Lecture Notes: Designing a Minibinder against a Bacterial DUF393 Domain

The surface covered here is a mixed one. It combines an exposed strand edge, a greasy patch, the start of the target chain, and a helix rich in positive charge. The target is a DUF393 domain-containing protein from Bacteria, and the binder is a 69-residue minibinder. Every structure and every gain, loss or tie described below is a computed estimate, not a measurement.

Target sequence: MPGWWRVAVPSEATELEIPGNGGSRRDAVDRLRSLDRGALVALRDARPASWLRTRSFIASAGLRLEKEFVAIPGFDSPGFLVEANRLAFRHFFTRVLYVPTGDWRGVVGAGLAARLAAGWLGWRIAAALAPARIVIARKV
Starting binder sequence: DEEERELSEYVKEKKEELQKKYGKDLKLEFLKDEEGKFAPLITVIFPNGSQISVFGSFESAREFIERLQ

Structure prediction before any mutation:
């Protein structure tokens, strides 16, 4: 299912993957800063642990964060899109997260994820370390 | 309790519609909190195991469902 993560993207939103290099980043920021006030932007970061990078980009482009989702295991294959909030992560870790095979990495990851979801702060750490991120932001 | 009933009815209706399009294995579920009450979160599970969770509003969940149709 190509573009399976687009269920989180409003049809009117400008879609952009956050560039990895400084030159492309500046060009993207300049382009987004030219958007009309109130315009919607959907930003994807396919790199793990992108919490700070994404927020830095949003600030530089003059955007305000409205919604945040993580994609598990990432964008390349159909997976899980979890909104960045306590209940969604708790339900993902306790009811939905599974190891589909005997892969030991999945078993260890599930155990760690379940422990992180147990605390008030745990879901935020899991979200910050997530393998991929998509945010919906609005031009200020 | 009324909001819970309305959400349950909406999800049942849309589940039937989506199953006609995507197949009987599609799941559309409410999420429950630890007290057994429905939370304002909705999860769509496709036959391939893909999942989308929505937190925050019935409107956001409706938008997700509409984009699936």
């Amino acid at each position: 299912m190509p573009g399976w993560w687009r269920v989180a993207v409003p049809s009117e939103a400008t879609e952009l993957e956050i560039p990895g290099n400084g030159g492309s980043r500046r060009d993207a920021v300049d382009r987004l800063r030219s958007l009309d006030r109130g315009a919607l932007v959907a930003l994807r970061d396919a790199r793990p642990a992108s919490w700070l990078r994404t927020r830095s980009f949003i600030a530089s482009a003059g955007l305000r964060l409205e919604k945040e989702f993580v994609a598990i295991p990432g964008f390349d294959s159909p997976g899980f899109l979890v909104e960045a909030n306590r209940l969604a992560f708790r339900h993902f870790f306790t009811r939905v997260l599974y190891v589909p095979t005997g892969d030991w990495r999945g078993v260890v990851g599930a155990g760690l994820a379940a422990r992180l979801a147990a605390g008030w702060l745990g879901w935020r750490i899991a979200a910050a370390l997530a393998p991929a991120r998509i945010v919906i932001a609005r031009k200020v | 309790d009324e909001e819970e009933r309305e959400l349950s009815e909406y999800v049942k209706e849309k589940k039937e519609e989506l199953q006609k399009k995507y197949g009987k294995d599609l799941k559309l579920e409410f999420l429950k909190d630890e007290e057994g009450k429905f939370a304002p979160l909705i999860t769509v599970i496709f036959p391939n195991g893909s999942q989308i969770s929505v937190f925050g509003s019935f409107e956001s969940a409706r938008e997700f469902i509409e984009r699936l149709q």

In the starting model, the binder's third strand paired with the target's strand edge through backbone hydrogen bonds, Q51 to the target's G79 and S53 to its L81. The binder's second helix lay near the target's V7 and K67, with R67 bonding to the backbone of V7. Its first two strands faced the target helix carrying L87, R90 and H91. Each candidate below was compared with the baseline, meaning the best design so far.

Trial 1. The predicted outcome of F to R at position 38, S to Q at position 50 and V to F at position 54 for engagement of the target was a large improvement. All three mutations entered the baseline. On strand 3, V54 had only grazed the target's E83, whereas F54 packed on its F69 and L81. Q50 gained a side-chain hydrogen bond to the backbone of the target's M1, and R38 made only slight contact with L87. The larger aromatic at 54 probably suited that greasy patch, though the three changes were not separated.

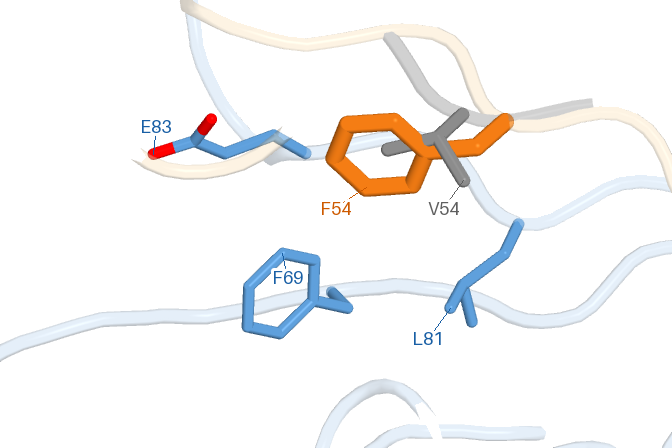
V to F at position 54 beside the target's F69, L81 and E83, with the old binder laid onto the new pose; the old side chain is gray, the new one orange and the target's residues blue. The close-ups each come from a single predicted structure, whose polar contacts are dashed; the description keeps to bonds found in a majority of the models.

Trial 2. When introduced into this binder, L to D at position 31, S to W at position 60 and R to W at position 67 were predicted to impair binding severely, so the baseline stood. D31 gained a salt bridge with the target's R95. On helix 2, however, W60 gave up S60's hydrogen bonds to K67 and E83, and W67 lost R67's bond to the backbone of V7. Tryptophan's bulk probably could not replace those polar contacts.

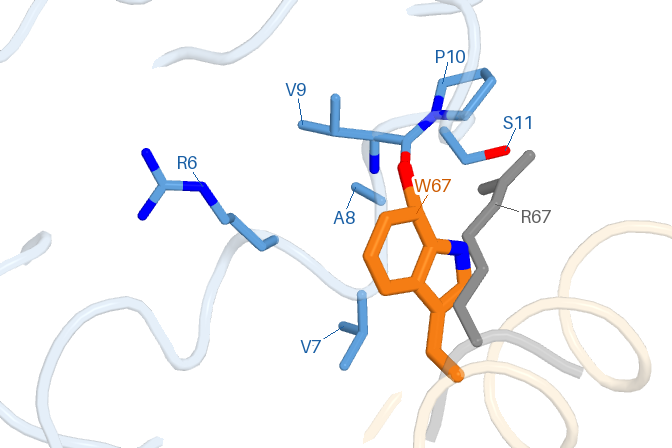
R to W at position 67, with the target's R6, V7, A8, V9, P10 and S11.

Trial 3. The sequence containing S to G at position 60, E to N at position 63 and L to F at position 68 was predicted to bind the target more loosely, and it was set aside. G60 lost the hydrogen bonds to the target's K67 and E83, and N63 lost E63's salt bridge with K67. F68, just past helix 2, packed more firmly on V7. Losing a negative charge beside K67 is a likely part of the cost.

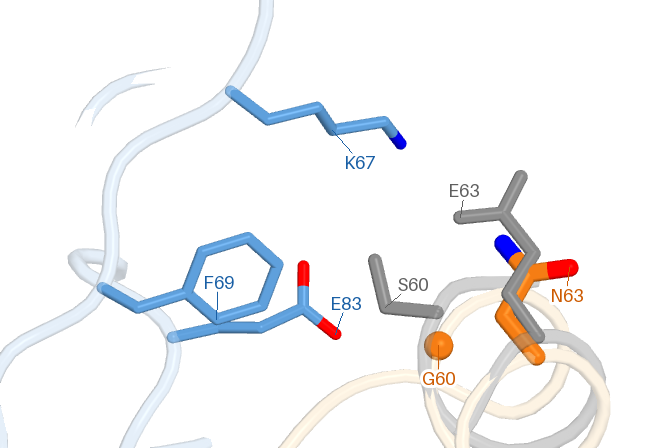
S to G at position 60 and E to N at position 63, near the target's K67, F69 and E83.

Trial 4. The candidate with S to A at position 53, F to K at position 54 and F to E at position 55 is likely to bind the target far less avidly than the baseline, which was kept. In the baseline, F55 on strand 3 was buried against the target's F80, V82, A88, H91, F92 and R95. The candidate had no dependable placement on the target, so no new contacts can be read. Charged side chains at 54 and 55 probably fit poorly against so greasy a surface.

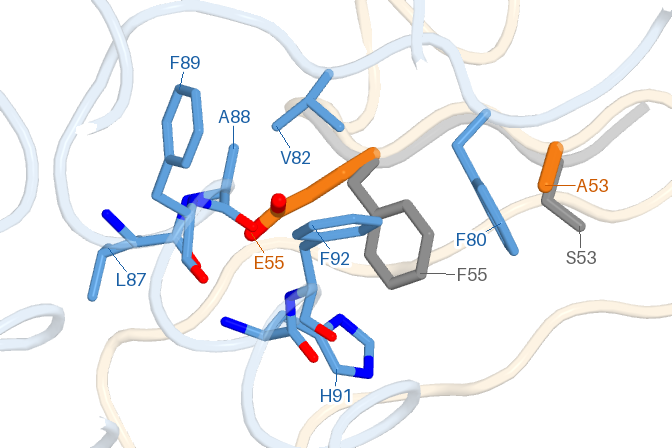
F to E at position 55 and S to A at position 53, laid onto the earlier design's pose, with the target's F80, V82, L87, A88, F89, H91 and F92.

Trial 5. The predicted outcome of L to Y at position 31, K to R at position 37, A to N at position 39 and I to L at position 52 for engagement of the target was a loss, and none was carried forward. Y31 only skimmed the target's H91 and R95, where L31 had packed on R95. N39, on strand 2, kept its contact with L87 but lost packing on H91. L52 still packed on W4. R37 came close to the target's R90, and those like charges may have contributed.

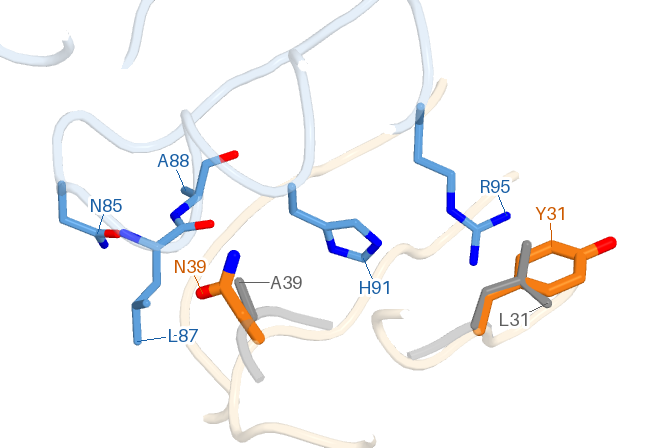
A to N at position 39 and L to Y at position 31, with the target's N85, L87, A88, H91 and R95.

Trial 6. When introduced into this binder, F to V at position 54, F to R at position 55 and R to N at position 67 were predicted to impair binding severely; the baseline was unchanged. V54 let go of the target's F69. R55 kept its backbone pairing and gained a hydrogen bond to H91, but lost packing on V82 and R95. N67 still bonded to the backbone of V7, and to that of V9. A charged side chain probably suited the greasy site at 55 poorly.

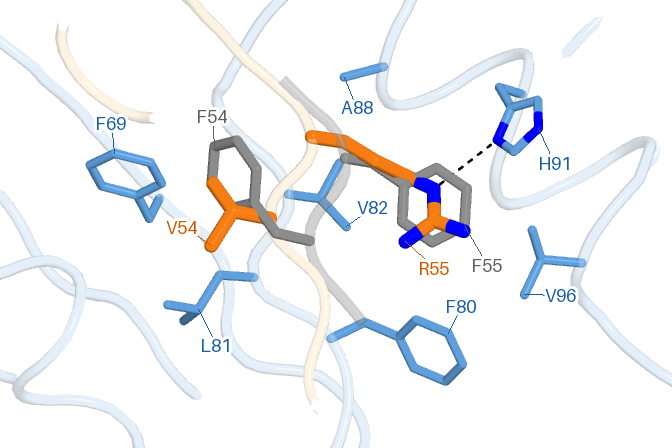
F to R at position 55 and F to V at position 54, with the target's F69, F80, L81, V82, A88, H91 and V96.

Trial 7. The sequence containing S to T at position 53, F to K at position 64 and L to P at position 68 was predicted to bind the target much more loosely, and the baseline remained. F64, on helix 2, had packed on the target's V7, and L68 had touched it lightly. No reliable pose emerged for the candidate. Placing a charge where F64 met V7 is a plausible problem, but the contacts cannot settle it.

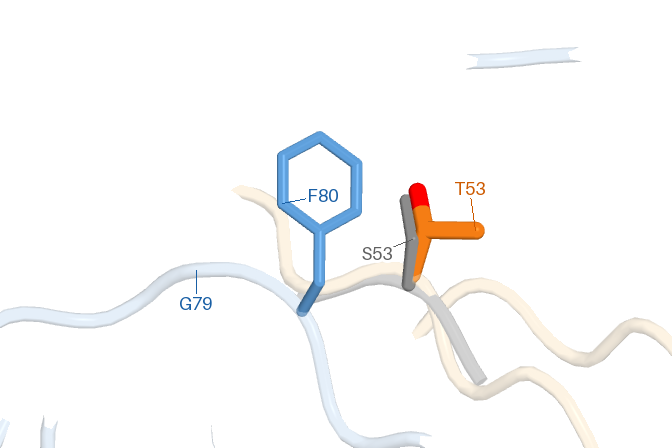
S to T at position 53, with the target's G79 and F80.

Trial 8. The candidate with D to P at position 33, S to T at position 53 and E to R at position 63 is likely to bind the target less avidly than the baseline, which stayed in place. T53 preserved all of S53's contacts: backbone pairing with the target's G79 and L81, and packing on F80. P33 nearly lost touch with H91. R63 packed on P10 but gave up the salt bridge with K67, probably because both side chains are positive.

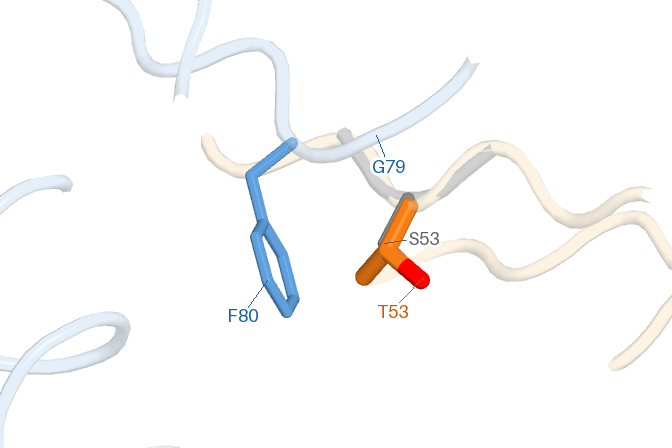
S to T at position 53, with the target's G79 and F80.

Trial 9. The predicted outcome of L to K at position 31, P to W at position 40 and I to K at position 52 for engagement of the target was a loss; all three were dropped. K52, on strand 3, held its packing on the target's W4 and added a hydrogen bond to the backbone of P78. W40 touched H91 as lightly as P40 had. K31 sat near R95, where like charges probably worked against binding.

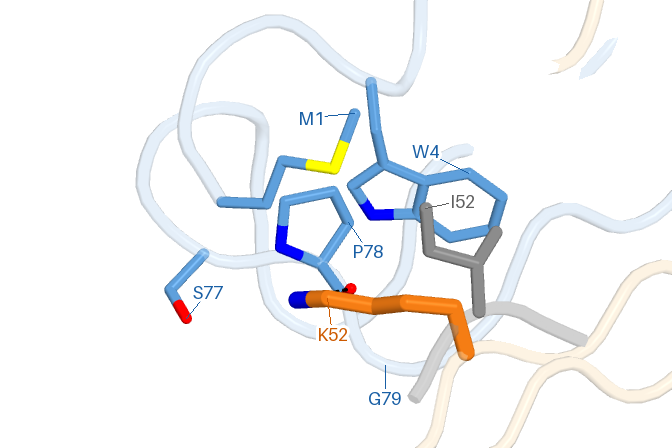
I to K at position 52, with the target's M1, W4, S77, P78 and G79.

Trial 10. When introduced into this binder, K to V at position 37, A to G at position 39, S to R at position 57 and E to R at position 59 were predicted to impair binding severely, and the baseline held. V37 gained packing on the target's L87 and R90, and R57 gained a salt bridge with E83. G39 lost packing on L87 and H91. R59, on helix 2, lost E59's salt bridge with K67, as expected when a negative side chain becomes positive.

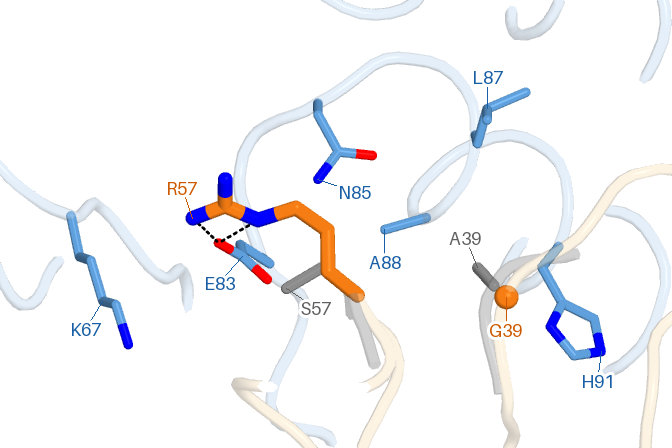
S to R at position 57 and A to G at position 39, with the target's K67, E83, N85, L87, A88 and H91.

Trial 11. The sequence containing L to E at position 31, E to Y at position 35 and S to K at position 60 was predicted to bind the target much more loosely, so nothing was carried forward. E31 formed a salt bridge with the target's R95, but Y35 lost the one E35 had made with R90. K60 packed on K67 and E83 without S60's hydrogen bonds. Putting a positive side chain against K67 was probably unfavorable.

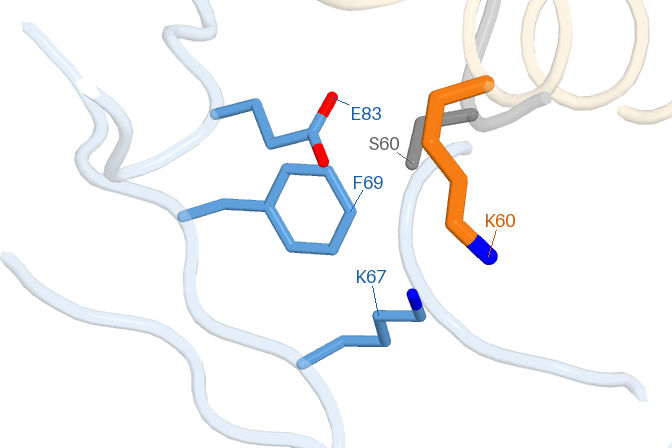
S to K at position 60, with the target's K67, F69 and E83.

Trial 12. The candidate with D to H at position 33, Q to S at position 50 and I to L at position 52 is likely to bind the target about as well as the baseline, which was retained. S50 lost the hydrogen bond to the backbone of the target's M1, while H33 packed on L87 and H91, and L52 stayed on W4. E35 released R90, but E34 took it up and E29 paired with R95. These new charge pairs may have offset the losses.

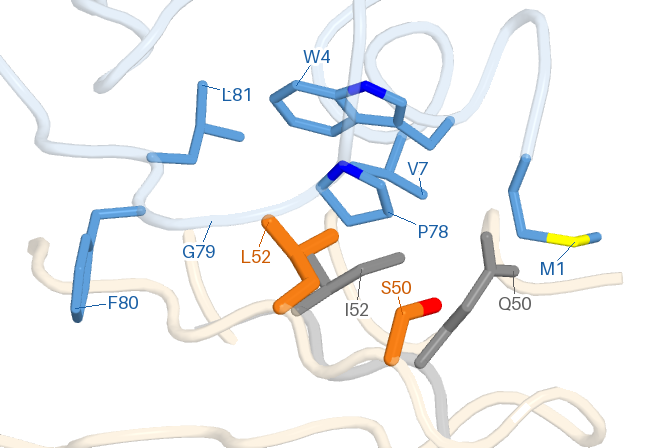
I to L at position 52 and Q to S at position 50, with the target's M1, W4, V7, P78, G79, F80 and L81.

Trial 13. The predicted outcome of A to F at position 39, S to T at position 53, S to N at position 57 and S to E at position 60 for engagement of the target was a large loss, and the baseline was kept. A39 had packed on the target's L87 and H91, while S57 and S60 had both hydrogen-bonded to E83. The model could not settle the candidate on the target. E60 would put a negative charge near E83, a possible source of repulsion.

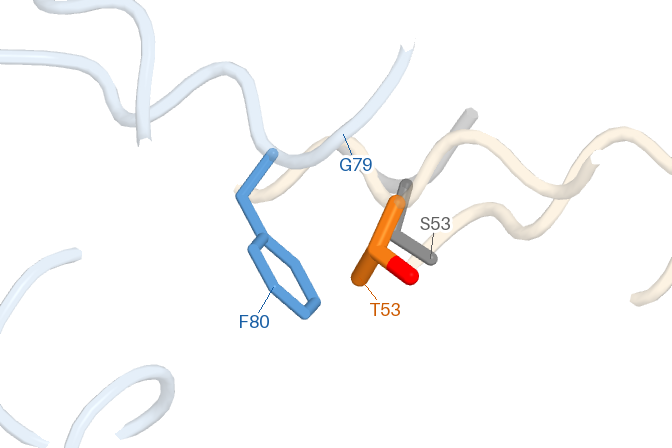
S to T at position 53, laid onto the earlier design's pose, with the target's G79 and F80.

Trial 14. When introduced into this binder, F to I at position 54, F to S at position 55 and R to F at position 67 were predicted to impair binding severely; the baseline did not move. The candidate's position on the target was too uncertain to give contacts. S55 is small and polar, so it probably could not replace F55's broad packing, but the share owed to each mutation is unknown.

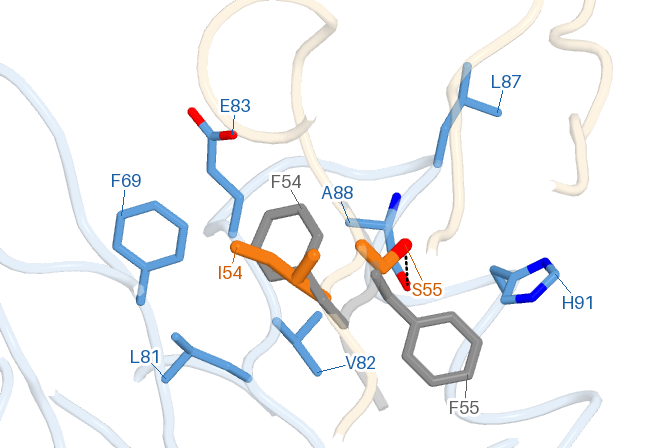
F to S at position 55 and F to I at position 54, with the target's F69, L81, V82, E83, L87, A88 and H91.

Trial 15. The sequence containing R to K at position 5, I to E at position 52, S to E at position 53 and F to I at position 54 was predicted to bind the target more tightly, and all four mutations joined the baseline. E53 kept the backbone pairing with the target's G79 and L81 and added a salt bridge with R95, a plausible source of the gain. E52 still packed on W4. I54 kept L81 but lost F69, and K5 made no steady contact.

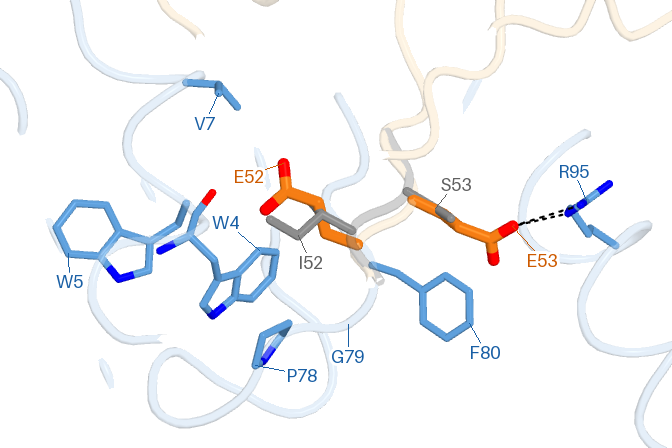
S to E at position 53 and I to E at position 52, with the target's W4, W5, V7, P78, G79, F80 and R95.

Trial 16. The candidate with L to H at position 31, D to V at position 33, F to L at position 55 and F to Y at position 64 is likely to bind the target far less avidly than the baseline, which stayed as it was. Before the change, L31 packed on the target's H91, D33 on R90, and F64 on V7, A8 and F69. The candidate had no trustworthy pose, so the contacts do not explain the result. Loss of F55's aromatic ring may have mattered.

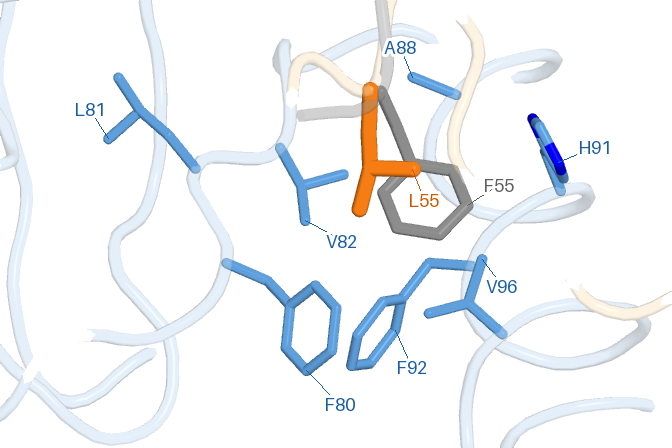
F to L at position 55, with the target's F80, L81, V82, A88, H91, F92 and V96.

The best design overall was the candidate from trial 15, predicted to bind far more tightly than the starting binder. It differs from the start at positions 5, 38, 50, 52, 53 and 54.

Final binder sequence: DEEEKELSEYVKEKKEELQKKYGKDLKLEFLKDEEGKRAPLITVIFPNGQQEEIFGSFESAREFIERLQ

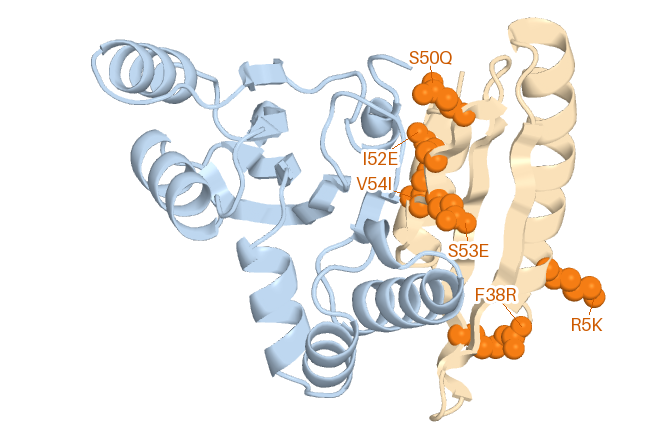
The whole final complex, with the target in pale blue, the binder in pale orange and the side chains that differ from the start shown as orange spheres.

What does this target want from a binder? The predictions favor a strand that pairs with the target's edge from G79 to E83 and carries a large aromatic at 55. E, R, S and L there all came in losing candidates, though never alone. Position 54 favors a greasy side chain: F and I each appeared in an improved design, but I also appeared in a poor one, so its neighbors matter.

Negative charge is favored where the target is positive. E53 meets R95, E35 meets R90, and E59 and E63 meet K67; reversing the charge at 59 or 63 accompanied losses. Charge alone is not enough, since D31 and E31 both paired with R95 in losing candidates. Position 31 is best left as L, and position 39 as a small A.

On helix 2, the predictions favor S60, F64 and R67, which combine hydrogen bonds near K67, E83 and V7 with greasy packing on V7. Every replacement tried at these three positions came in a losing group. Positions 50 and 52 look more forgiving: S50 and L52 appeared in a candidate that tied, and E52 in one that improved. The main things to avoid are charge in the greasy site at 55, positive side chains facing K67, R90 or R95, and the loss of R67's hold on the backbone of V7. Because mutations were always tested in groups, each of these lessons remains a computed tendency rather than a proven rule.